Changing a nanobody against a LuxR-type helix-turn-helix protein

The starting design is a nanobody (VHH) that lies across the helices of an HTH luxR-type domain-containing protein from Patulibacter. All structures and binding effects described here are computed, not measured.

Target: MEHLAFERATVSPDGIAELTRREREVLGLVATGCSNDEICQRLWISAKTLEHHMHRIYLKLGLAPSRSVHRRVVAARRWAAHEAIA

Starting nanobody: QVQLVESGGGLVQAGGSLRLSCTASGRTLSDYDPAWFRQAPGKEREFLATVTARGGRTYYMDSVKGRFTISRDKGKNTVYLQMDSLKPEDTAVYYCTAEDYYSSDGEYWGQGTQVTVSS

Numbering runs sequentially along each chain and follows no antibody scheme. The binder's framework residues F37, F47 and M61 rest against target H52, R56 and L59, and its E44 pairs with target K48. The binder's loops reach the target's stretch from A17 to E25, along with R56 and K60. Each mutant is compared with the parent sequence, meaning the best design so far, and all changes are in the binder.

1. What does D33F do in CDR1? Predicted affinity falls steeply. D33 lies against target T20 and forms a salt bridge with target K60, despite the like charge of E23 nearby. Phenylalanine is bulkier and cannot pair with lysine, which may explain why the mutant finds no reliable binding position.

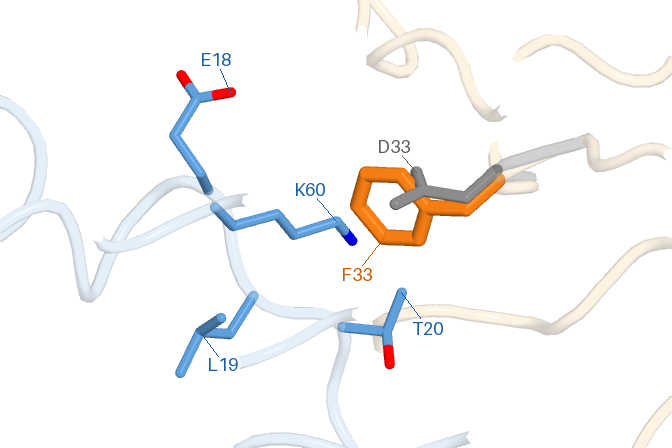
D33F laid onto the earlier pose near target E18, T20 and K60, with the old side chain gray, the new one orange and target residues blue. Dashes in these pictures mark polar contacts in a single prediction; the text follows the consensus of the predictions, so the two can differ.

2. How does E99W+Y101D fare in CDR3? It comes out far behind in the prediction. In the parent, E99 pairs with target R56, while Y101 lies on target L19 and hydrogen-bonds to the backbone of A17 and R21. The mutant cannot be placed with confidence, and neither change can be singled out.

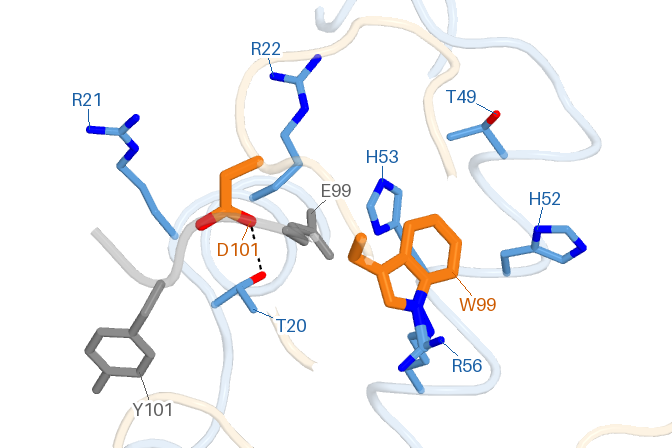
E99W+Y101D with target T20, R21, H53 and R56.

3. What about Y59R+S103G, in CDR2 and CDR3? The pair is predicted to be strongly deleterious, and its placement is uncertain. Y59 hydrogen-bonds to target E18 and lies across L59 and K60, whereas S103 only grazes target R21 and R22. An arginine beside K60 might be repelled, though glycine could also loosen CDR3.

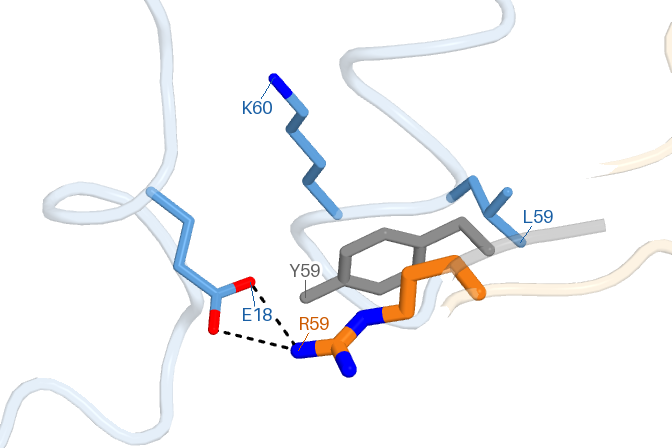
Y59R with target E18, L59 and K60.

4. What follows from G55S+Y101R? Predicted affinity rises, and this mutant becomes the parent. In CDR2, serine adds a hydrogen bond to target E18 where glycine had no steady contact. R101 gives up tyrosine's packing on target L19 but keeps the A17 and R21 backbone bonds and adds one to the E18 backbone. Backbone carbonyls suit arginine's donors, perhaps offsetting the nearby charge of target K60. Either change, or both, could bring the gain.

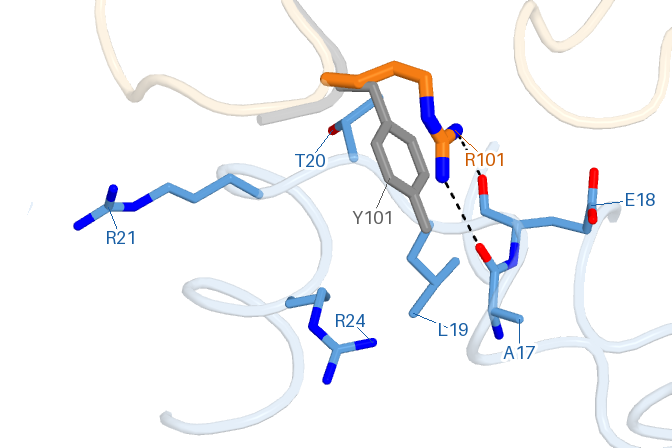
Y101R with target A17, E18, L19 and R21.

5. Does S103R make a difference in CDR3? It comes out ahead in the prediction and is carried forward. Serine brushes target R21 and R22, and arginine merely brushes R21, so the contacts do not explain the improvement.

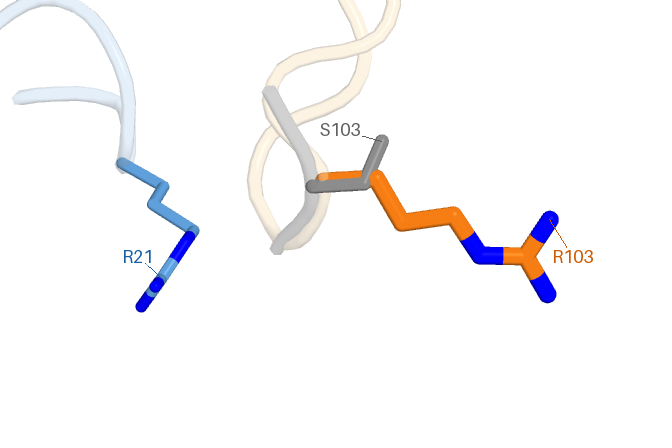
S103R with target R21.

6. Where does E99Y+S104P lead? Predicted affinity falls. Y99 trades glutamate's salt bridge to target R56 and its T20 contacts for a hydrogen bond and packing on R56, and binder E107 loses its own bridge to R56. Proline sits against target R21 and makes a backbone bond to R22, but lacks the hydroxyl with which S104 bonds to E25. Either exchange might be the cost.

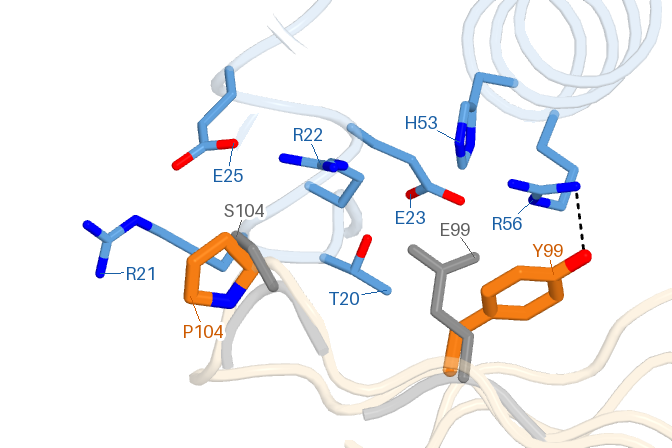
E99Y+S104P with target T20, R21, R22, E25 and R56.

7. What happens with A35E+D100L, in CDR1 and CDR3? The prediction puts it far behind. Alanine hardly reaches target R56, whereas E35 forms a salt bridge with it and a hydrogen bond to H52. L100 loses aspartate's faint touch on target T20. The binder also shifts, pulling its D33 off target T20 and loosening its E44 against K48, so the new bonds may come at the expense of the overall fit.

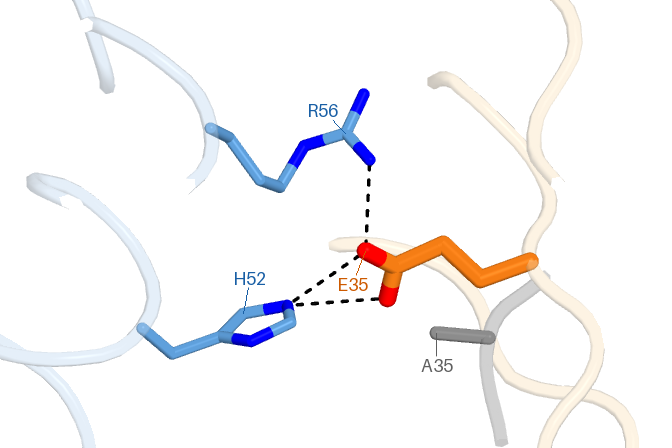
A35E with target H52 and R56.

8. And R57V+R101M? Predicted affinity drops sharply. CDR2 position 57 only skims target E18 with either residue. M101 lies on target T20 and keeps the R21 backbone bond, but cannot replace arginine's hydrogen bonds to the backbone of A17, E18 and L19. Binder Y59 also loses its bond to E18. These polar losses are a plausible cause, although the pair leaves that open.

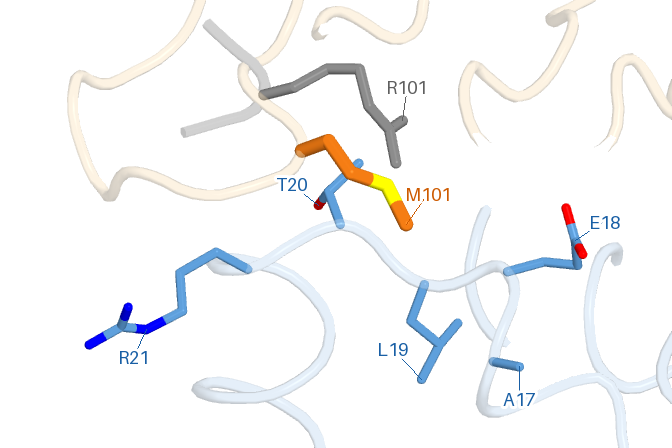
R101M with target A17, E18, L19, T20 and R21.

9. How does R101Y+S104P compare? It is predicted to be deleterious. The restored tyrosine covers target L19 and T20 and bonds to R24, but of arginine's three side-chain bonds to the backbone it keeps only that to A17. P104 again lacks serine's bond to target E25, and binder Y59 lets go of E18. The added packing apparently fails to repay the lost bonds.

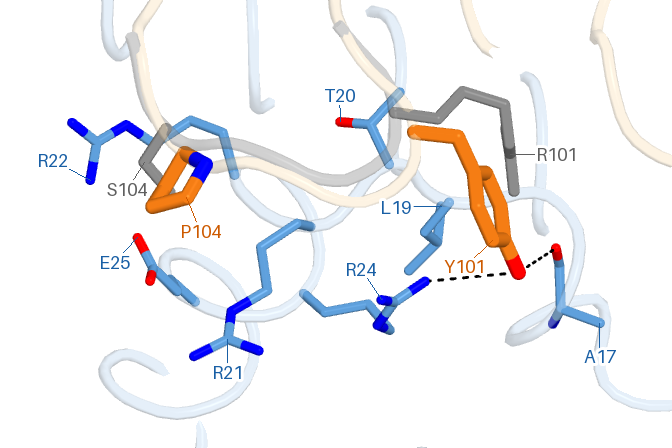
R101Y+S104P with target A17, L19, T20, R21, R24 and E25.

10. What does E99Y do alone? It is predicted to be about neutral, and the parent stays. Tyrosine packs against target R56 and hydrogen-bonds to it, while the salt bridges from binder E99 and E107 disappear. Losses and gains seem to balance, which points to S104P as the liability in mutant 6.

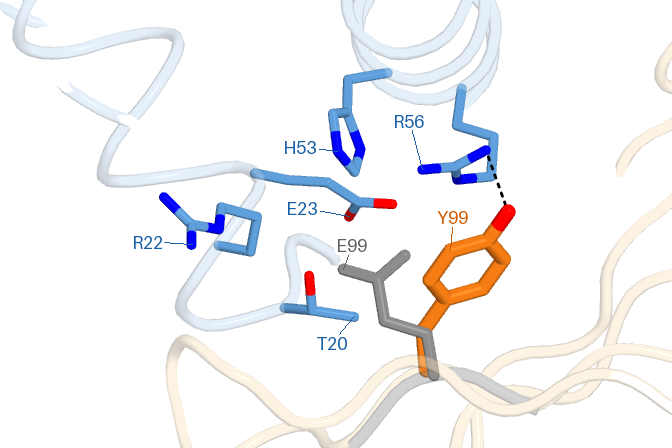
E99Y with target T20, E23 and R56.

11. What is the effect of D33H+R54L? The pair comes out far behind in the prediction, with no dependable binding position. R54, in CDR2, makes only glancing contact with target A17, but D33 supplies the salt bridge to K60. Histidine, like phenylalanine earlier, removes that negative charge, a likely cause even though R54L may contribute.

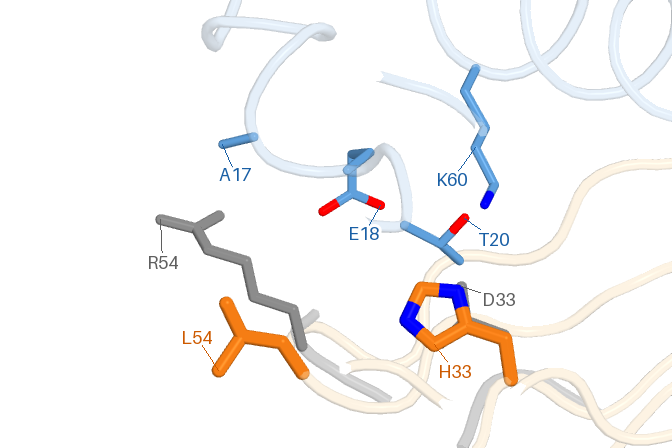
D33H+R54L laid onto the earlier pose, with target A17, E18, T20 and K60.

12. Does Y102Q matter in CDR3? Predicted affinity stays about level, and the change is not kept. Both residues scarcely meet target R21, so the ring probably contributes little.

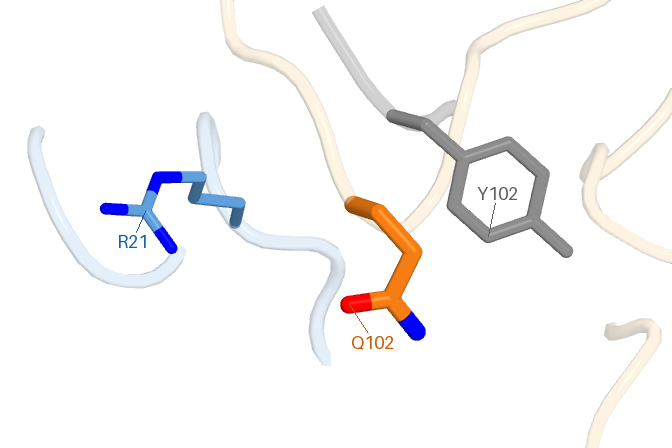
Y102Q with target R21.

13. What about D31N+E99Y? The combination is predicted to be beneficial and becomes the parent. Y99 again packs on and bonds to target R56 in place of the salt bridges. Since E99Y alone is neutral, the gain seems to need D31N, alone or in concert with it. Yet neither residue at this CDR1 position has a steady target contact, so the reason is unclear.

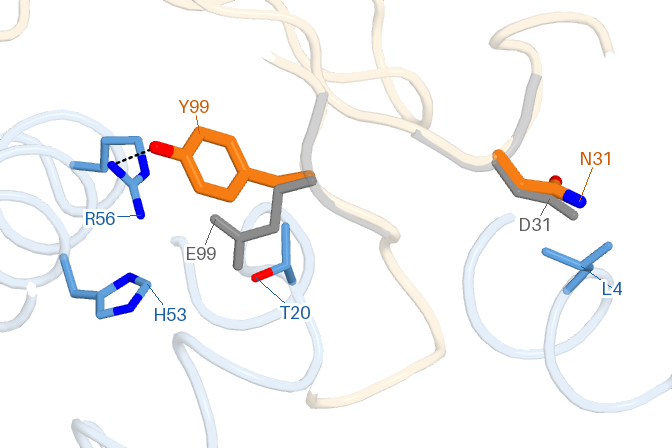
D31N+E99Y, with the old binder laid onto the new pose, near target L4, T20, H53 and R56.

14. How does S55D fare? Predicted affinity falls a long way. Serine donates a hydrogen bond to target E18, which aspartate cannot do, and the two acids probably repel. The binder shifts, D55 has no steady contact, and its CDR2 neighbours T52 and R54 lose their packing on target K60 and A17.

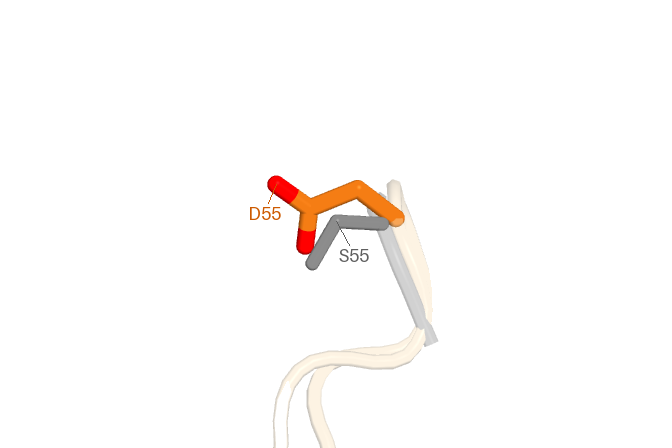
S55D, with the old binder laid onto the new pose and no target residue close enough to be drawn.

15. What comes of Y59S+E107Y? It is predicted to be highly deleterious, and no trustworthy pose emerges. In this parent, CDR3 residue E107 is only just in reach of target H53. Y59 spans target E18, L59 and K60, which serine is too short to do, making that change the likelier culprit.

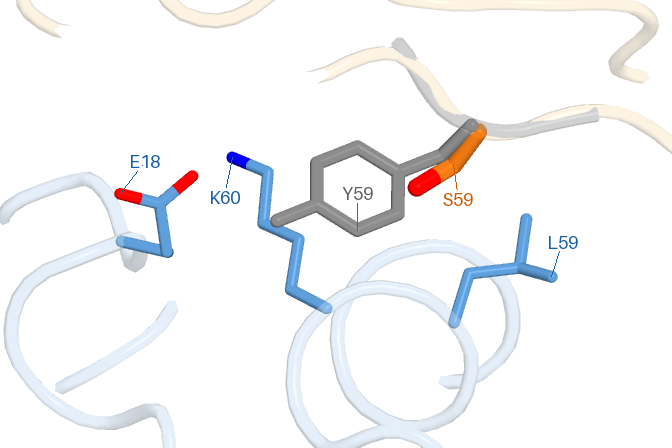
Y59S laid onto the earlier pose, with target E18, L59 and K60.

16. And S55T+Y99N? This mutant comes out behind in the prediction. Threonine keeps the hydrogen bond to target E18 and adds packing there. Asparagine gives up tyrosine's bond and packing on target R56, barely reaching it or T20. The weaker hold on R56 is the more evident loss, though the changes are not separated.

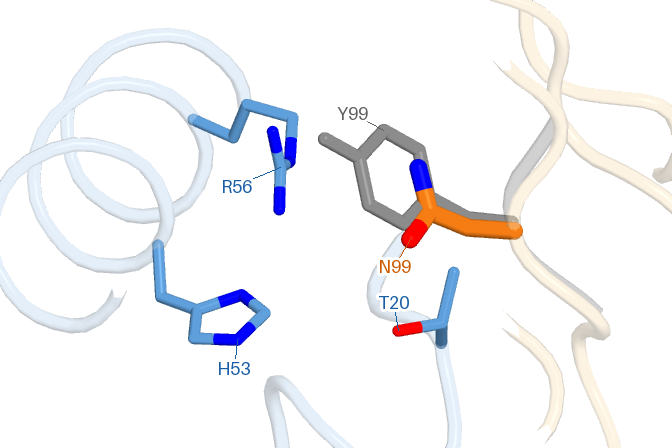
Y99N with target T20, H53 and R56.

17. What does T50N do in CDR2? Predicted affinity falls. Threonine is on the fringe of target R56 and K60, while asparagine presses on R56 and bonds to K60. However, binder T52 loses its packing on K60 and binder R54 its salt bridge to E18, so the new contacts may displace more useful ones.

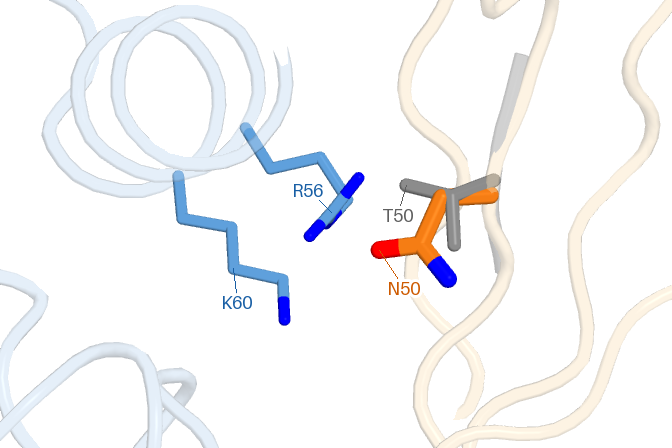
T50N with target R56 and K60.

18. Where does Y99I+R101Q land? It comes out far behind in the prediction. I99 packs on target T20 and R56 but has no hydroxyl to bond with R56. Q101 retains only the backbone bond to target R21, losing those to A17, E18 and L19. Binder R54 and Y59 also release E18, suggesting that the polar network there weakens as a whole.

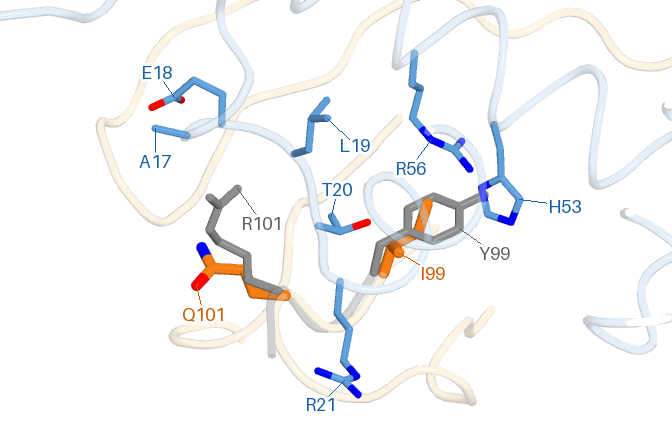
Y99I+R101Q with target A17, E18, L19, T20, R21 and R56.

19. What is the outcome of Y59Q? The change is predicted to be severely deleterious. Glutamine still lies on target L59 and K60 but misses the hydrogen bond to E18. Binder R45 and R101 also lose backbone bonds involving target H52 and L19. This single change suggests that the site needs tyrosine's rigid ring and well-placed hydroxyl.

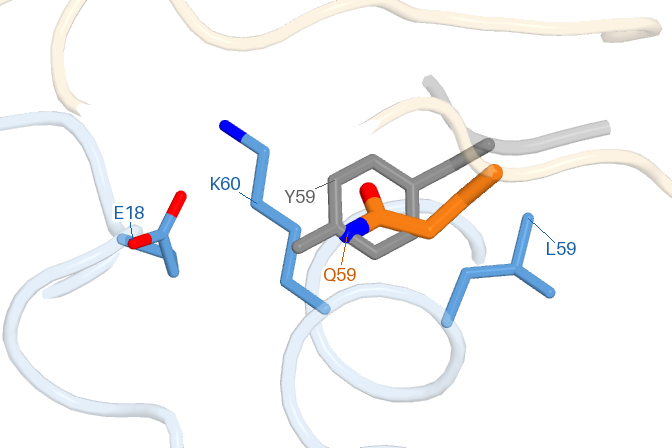
Y59Q with target E18, L59 and K60.

The best design overall is mutant 13, carrying D31N+G55S+E99Y+Y101R+S103R. It comes out far ahead of the start in the prediction, with a confidently modelled interface.

Final nanobody: QVQLVESGGGLVQAGGSLRLSCTASGRTLSNYDPAWFRQAPGKEREFLATVTARSGRTYYMDSVKGRFTISRDKGKNTVYLQMDSLKPEDTAVYYCTAYDRYRSDGEYWGQGTQVTVSS

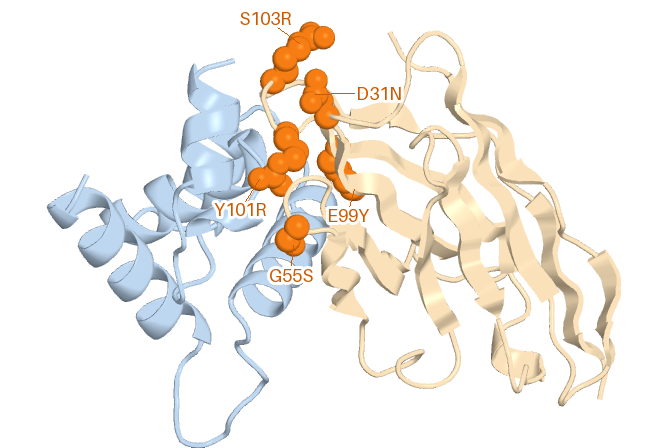
The whole final complex, with the target pale blue, the binder pale orange and side chains that differ from the start as orange spheres.

What does this target want from a binder? The predictions favor hydrogen-bond donors around target E18, supplied by binder T52, R54, S55 and Y59, with R101 reaching the backbone from A17 to L19. They favor an acid at binder position 33 facing target K60, tyrosine at 59 across L59 and K60, and serine at 104 for E25. At position 99, either tyrosine or glutamate can engage target R56. Binder N31 and R103 belong to the favored sequence without a clear structural reason. The framework contacts of F37, E44, F47 and M61 with target K48 to L59 persist, though none is tested by a change.

The predictions disfavor an acid at binder position 55, replacing D33 or Y59 and, less certainly, proline at 104 or giving up R101. They also caution against new polar contacts from positions 35 and 50, which here come with the loss of existing ones.